User: The target is the lipid A 3-O-deacylase PagL from Rhodobacterales: MKKLRTLFALFSLATVSATAGVADPDRAWISLGSAHISDKDFEQINPGLFLTWEGEHLGYTVGAFRNSYGGFSTAATVGAPLIYKDDFELSLFTGLATYPGYADRFRFSQGDIVAIAGASLRYKNVFTQLFPGNGNSVKLTASFGVTFDLGESPKH

The starting design is a 93-residue minibinder: DEFEELKKFIEENFKERLKNAKSEEEKELLKEAYEKLKDFAEKAEKFDDDDKGNAFFVLFQYTKILPSQIEKGNREFLDAVFSYLEIVEKAKN

How does it sit on the target?

Advisor: It binds through helices 3 and 4 in the model. Helix 3 lays side chains such as Asn54, Phe57 and Ile65 across a largely nonpolar surface of the target's strands. The binder's Gln69, Lys72 and Asn74 hydrogen-bond to the target's backbone at Asp149 and Leu150, while helix 4 covers the target's Phe148, Ile30 and Pro47. All structures and binding changes here are computed, not observed.

User: What does Asn54Val/Ile65Trp/Ile87Leu do to the binder?

Advisor: It is predicted to be very harmful, leaving no reliable pose. In helix 3, Asn54 hydrogen-bonds to the backbone of the target's Pro47, and Ile65 rests on the target's Pro25 and Leu51. Ile87, in helix 4, only grazes the target. Tryptophan may be too bulky, but the three changes cannot be separated.

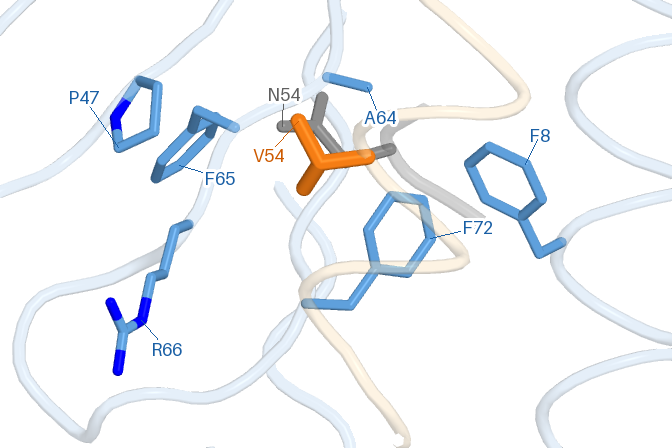
Asn54Val near the target's Pro47, Phe65 and Phe72, with the old side chain gray, the new one orange and target residues blue. Throughout, dashed lines are the polar contacts of just the one model drawn; only those that persist from model to model count as bonds in the text.

User: And Asn54Ile by itself?

Advisor: The calculation favors it, and it becomes the incumbent. Isoleucine gives up the hydrogen bond, keeps the packing on the target's Phe65 and Phe72, and adds the target's Arg66. A nonpolar side chain probably suits those rings better than an amide does. Elsewhere, the binder's Val58 gains a contact with the target's Leu49, while helix 4 loses some packing.

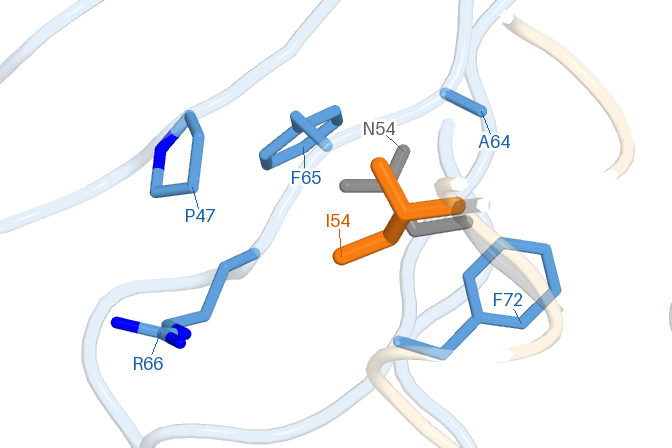
Asn54Ile with the target's Pro47, Phe65, Arg66 and Phe72.

User: What about Lys72Glu?

Advisor: This change is strongly disfavored by the calculation. In the incumbent, this helix 3 lysine hydrogen-bonds to the backbone of the target's Leu150 and forms a salt bridge with its Glu152. Glutamate would bring like charges together, which may be why no dependable pose emerges.

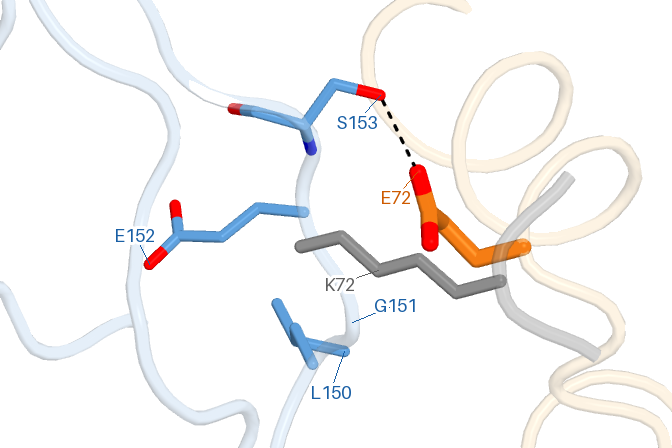
Lys72Glu beside the target's Leu150, Gly151 and Glu152.

User: How does Asp51Gln/Ile65Lys/Ala80Tyr fare?

Advisor: It is predicted to be very harmful, and the binder cannot be placed with confidence. In helix 3, Asp51 brushes the target's Arg66 and Ile65 sits on its Pro25; in helix 4, Ala80 meets the target's Phe148. A charge on a nonpolar patch or a ring in alanine's small space could each be responsible.

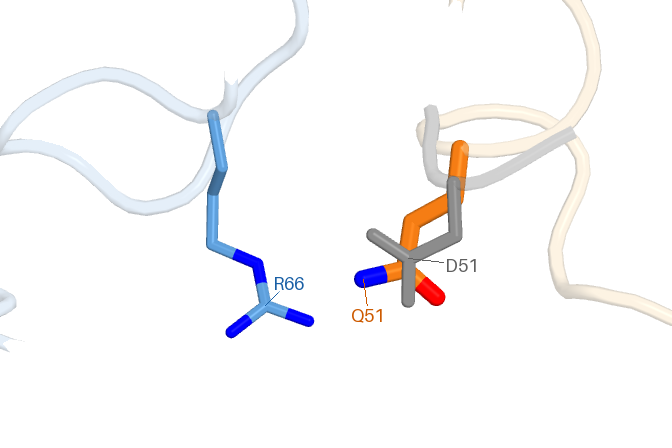
Asp51Gln near the target's Arg66, with the variant laid onto the earlier pose.

User: What happens with Asn74Leu?

Advisor: The calculation strongly disfavors it. Asn74, in the loop between helices 3 and 4, hydrogen-bonds to the backbone of the target's Asp149 and lies against its Pro154. Leucine's side chain cannot hydrogen-bond, and the pose becomes uncertain, suggesting that the amide secures this end of the interface.

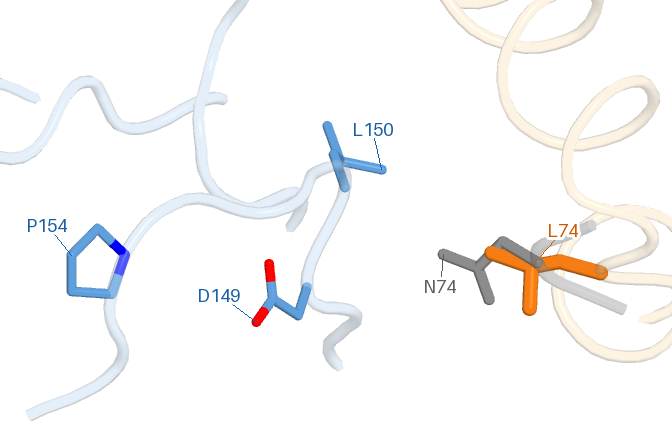
Asn74Leu with the target's Asp149, Leu150 and Pro154.

User: What about Asp49Glu/Gly53Met/Val58Phe?

Advisor: These helix 3 changes are predicted to be helpful, and all pass into the incumbent. Met53 packs against the target's Phe72, which glycine hardly reached. Phe58 extends valine's contact with the target's Leu49 to its Pro47 and Gly48. Position 49 goes from a faint touch to no stable contact, and the binder's Tyr84 gains a hydrogen bond to the backbone of the target's Ser31. Fuller nonpolar coverage is a plausible cause, though no change is isolated.

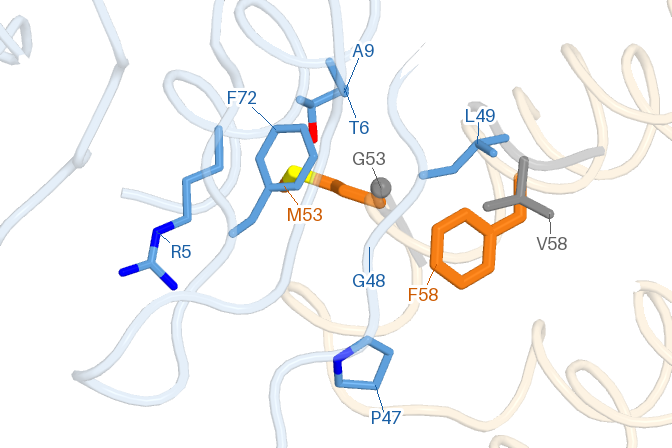
Gly53Met/Val58Phe with the target's Pro47, Gly48, Leu49 and Phe72.

User: And Asp50Pro?

Advisor: A large harmful effect is predicted. Asp50, early in helix 3, lies against the target's Gly71 and Phe72 and hydrogen-bonds to the latter's backbone. Proline keeps only the glycine contact. The binder's Phe58 and Tyr84 also lose contacts, so the rigid ring may disturb how the binder is seated.

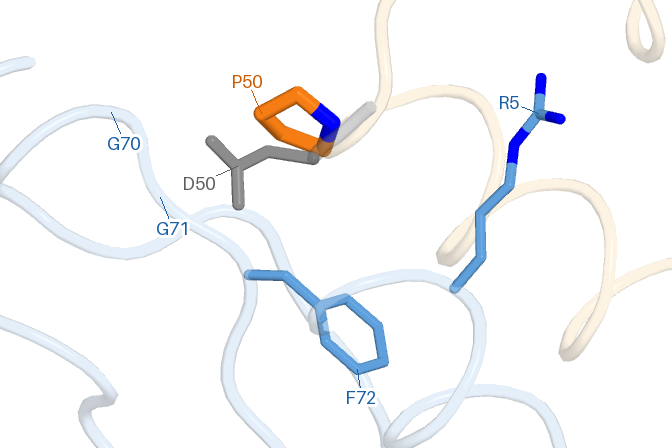
Asp50Pro beside the target's Gly71 and Phe72.

User: What does Lys64Ala do?

Advisor: It is heavily disfavored by the calculation. Neither lysine nor alanine makes a lasting target contact from this helix 3 position. The binder's Asp50 loses its hydrogen bond to the target's backbone, but the contacts do not really explain the result.

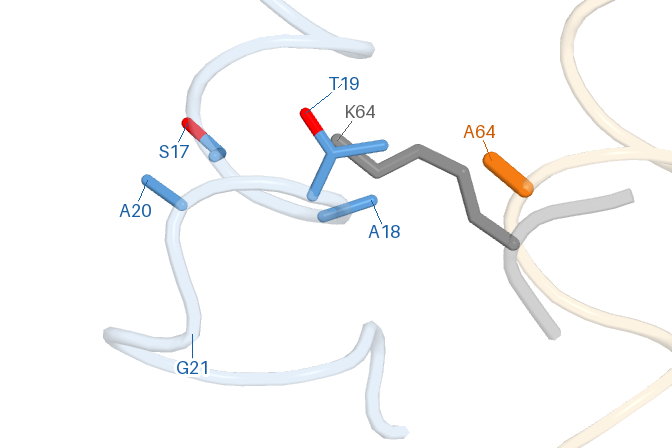
Lys64Ala near the target's stretch from Ser17 to Gly21.

User: How about Glu49His/Asp51Asn/Gln69Leu?

Advisor: This helix 3 combination is predicted to be very harmful and yields no trustworthy pose. Glu49 has no stable contact to lose. In the incumbent, however, Asp51 forms a salt bridge with the target's Arg66, and Gln69 hydrogen-bonds to the backbone of the target's Leu150. The step removes both the charge and the amide, and either could matter.

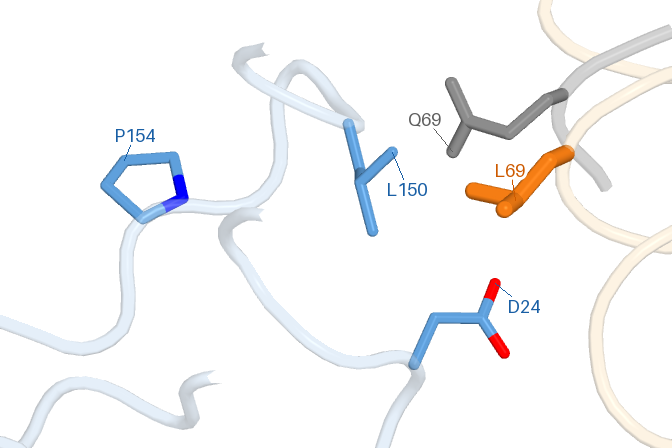
Gln69Leu with the target's Asp24, Leu150 and Pro154.

User: What comes of Phe3Trp/Glu76Arg/Val88Ile?

Advisor: The calculation favors the set, which becomes the incumbent. In helix 4, Arg76 keeps glutamate's packing on the target's Phe148 and adds hydrogen bonds to its Asn125 and His156. Ile88 only skims the target's Pro47, where valine packed, and position 3, in helix 1, has no steady contact before or after. Arginine's long reach and hydrogen-bond donors offer the likeliest explanation, but it is not tested alone.

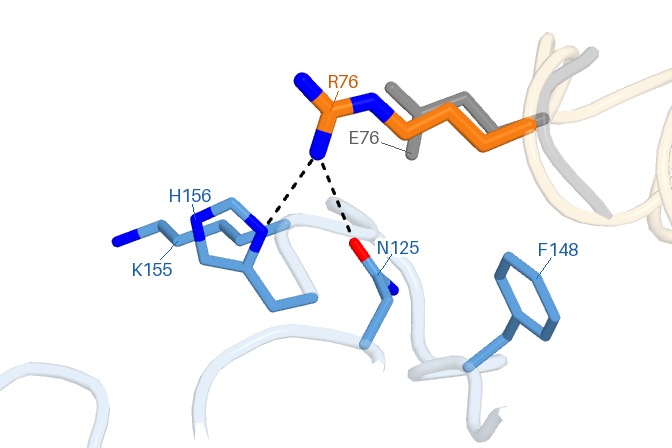
Glu76Arg with the target's Asn125, Phe148 and His156.

User: And Glu2Ile/Asp51Glu/Ile54Tyr?

Advisor: It is strongly disfavored by the calculation. Tyr54 does add hydrogen bonds to the target's backbone at Pro47 and Gly48, but Glu51 loses the salt bridge to the target's Arg66, and the binder's Asp50 and Met53 shed contacts too. Position 2, in helix 1, only grazes the target either way. The larger ring may gain its contacts at its neighbors' expense, though the blame could be shared.

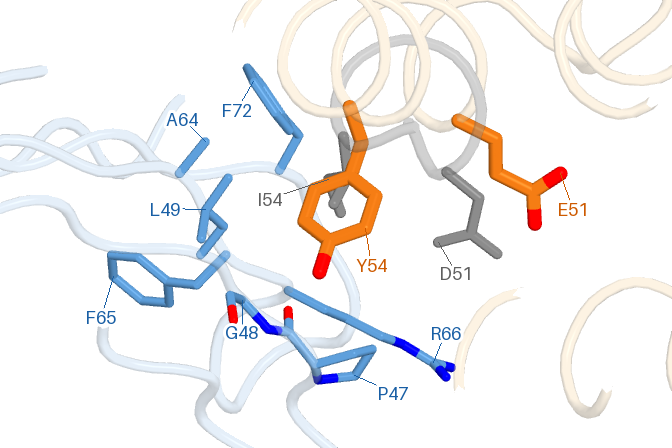
Ile54Tyr/Asp51Glu with the target's Pro47, Gly48, Phe65, Arg66 and Phe72.

User: What about Phe77Trp?

Advisor: That is predicted to be very harmful. Phe77, in helix 4, fits among the target's Ala28, Phe148 and Leu150. Tryptophan loses the Phe148 contact, and the binder's Lys72 loses its salt bridge, although its Ser68 gains a hydrogen bond to the target's Asp24. The site seems sized for the smaller ring.

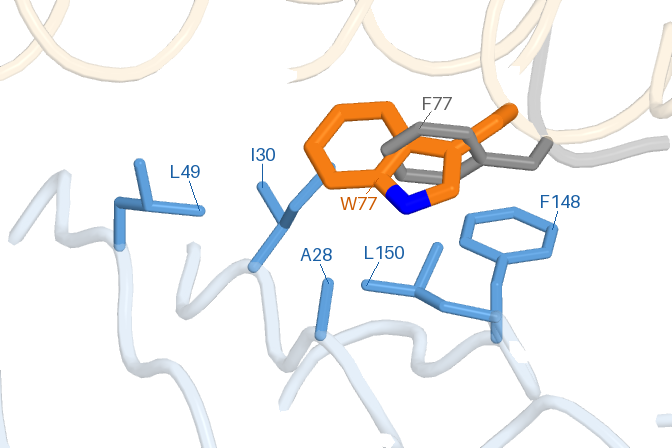
Phe77Trp among the target's Ala28, Phe148 and Leu150.

User: How does Tyr62Arg turn out?

Advisor: The calculation disfavors it by a wide margin, with no convincing pose. Tyr62, in helix 3, rests on the target's Leu49. Arginine replaces an aromatic face with a charged group, which probably matches this greasy surface poorly.

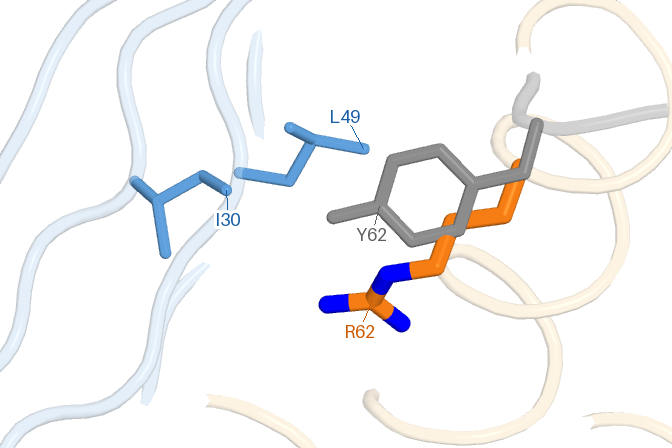
Tyr62Arg near the target's Ile30 and Leu49.

User: And Met53Val?

Advisor: It is predicted to be harmless but brings no gain, so the incumbent keeps methionine. Both side chains pack on the target's Ala9 and Phe72, suggesting that a smaller nonpolar residue suffices. The binder's Asp50 loses its backbone hydrogen bond here too, so that loss alone is a poor explanation for other steps.

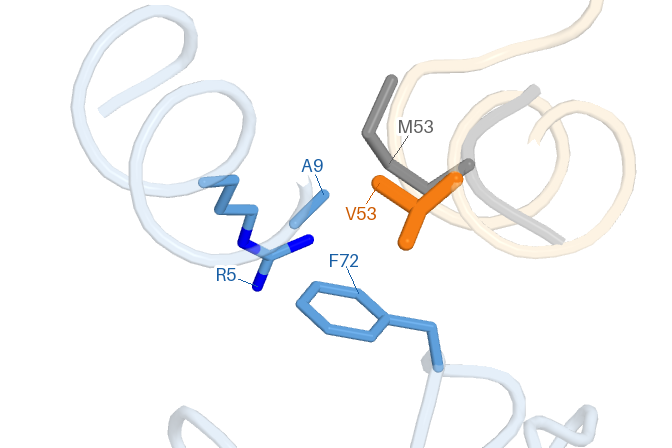
Met53Val with the target's Ala9 and Phe72.

User: What does Arg76Tyr/Phe77Tyr/Val81Glu do?

Advisor: These helix 4 changes are strongly disfavored by the calculation, and the pose shifts. Tyr76 loses arginine's hydrogen bonds, and Tyr77 leaves the target's Ala28 and Leu150 for its Pro154 and His156. Glu81 lands on the target's Phe148, whereas valine grazed its Ile30. Added polarity on this nonpolar face may drive the movement, but no single change can be blamed.

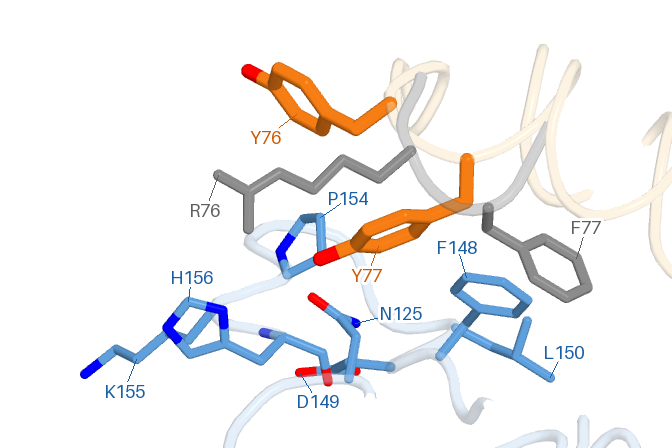
Phe77Tyr/Arg76Tyr with the target's Asn125, Phe148, Leu150, Pro154 and His156.

User: What about Met53Val/Ile65Met/Ala80Leu?

Advisor: The combination is predicted to be very harmful, and no reliable pose remains. Met53Val is tolerated alone, so suspicion falls on the other changes. Methionine may fit the target's Pro25 and Leu51 less well than branched isoleucine, or leucine may crowd the target's Phe148.

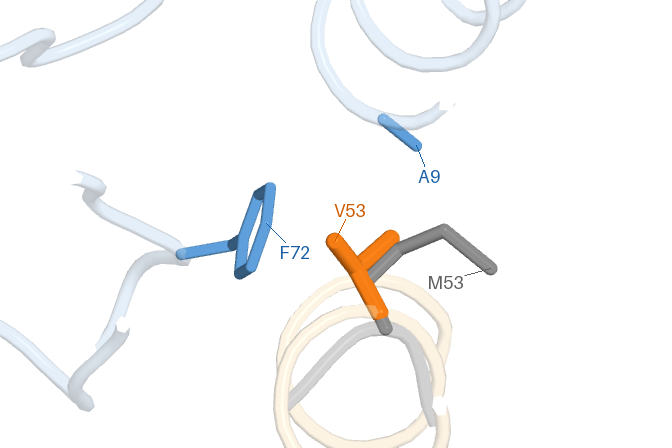
Met53Val near the target's Ala9 and Phe72, with the variant laid onto the earlier pose.

User: And Ile54Phe/Gln69Leu/Lys72Leu?

Advisor: The calculation strongly disfavors it and cannot settle on a pose. The leucines remove the side chains that hydrogen-bond to the backbone of the target's Leu150, along with the salt bridge to its Glu152. Phe54 also brings extra bulk beside the target's Phe65 and Phe72. Any of these could contribute.

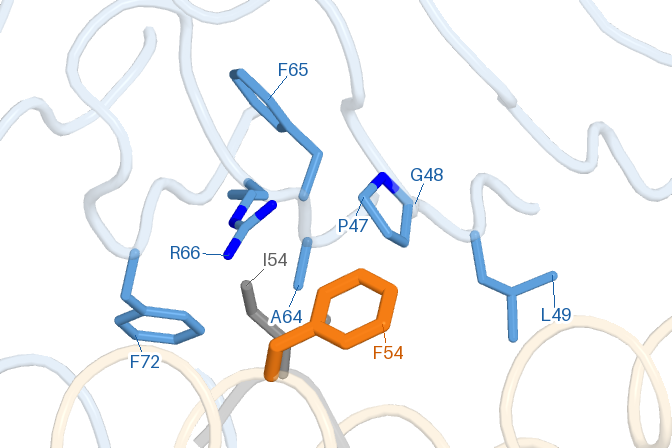
Ile54Phe near the target's Phe65, Arg66 and Phe72, with the variant laid onto the earlier pose.

User: Which design is best overall?

Advisor: The incumbent carrying Phe3Trp/Asp49Glu/Gly53Met/Asn54Ile/Val58Phe/Glu76Arg/Val88Ile is predicted to bind far better than the start, with a confidently modelled interface.

Its sequence is: DEWEELKKFIEENFKERLKNAKSEEEKELLKEAYEKLKDFAEKAEKFDEDDKMIAFFFLFQYTKILPSQIEKGNRRFLDAVFSYLEIIEKAKN

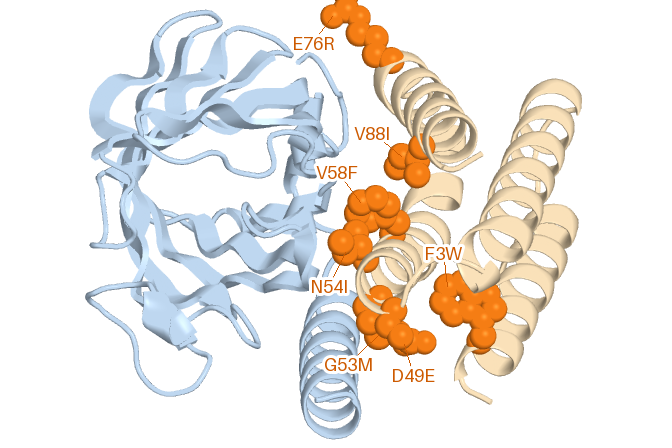
The final complex, with the target pale blue, the binder pale orange and side chains that differ from the start as orange spheres.

User: So what does this target want from a binder?

Advisor: The predictions favor a nonpolar center with polar anchors at both ends. In helix 3, that means isoleucine at 54 against the target's Phe65 and Phe72, methionine or valine at 53, and aromatic rings at 57, 58 and 62 over the target's Leu49, with Ile65 alongside. In helix 4, Phe77 and small Ala80 cover the target's Phe148, while Tyr84 both packs and hydrogen-bonds.

At one end, the binder's Asp50 and Asp51 pair with the target's Arg5 and Arg66. At the other, the binder's Gln69, Lys72, Asn74 and Arg76 offer hydrogen bonds around the target's C-terminal loop, with Lys72 also countering the target's Glu152.

Changes disfavored on their own are proline at 50, arginine at 62, glutamate at 72, leucine at 74, tryptophan at 77 and, for unclear reasons, alanine at 64. The predictions also caution against rings at 54, replacing Ile65 or Gln69, and enlarging Ala80, though that evidence comes only from combined changes.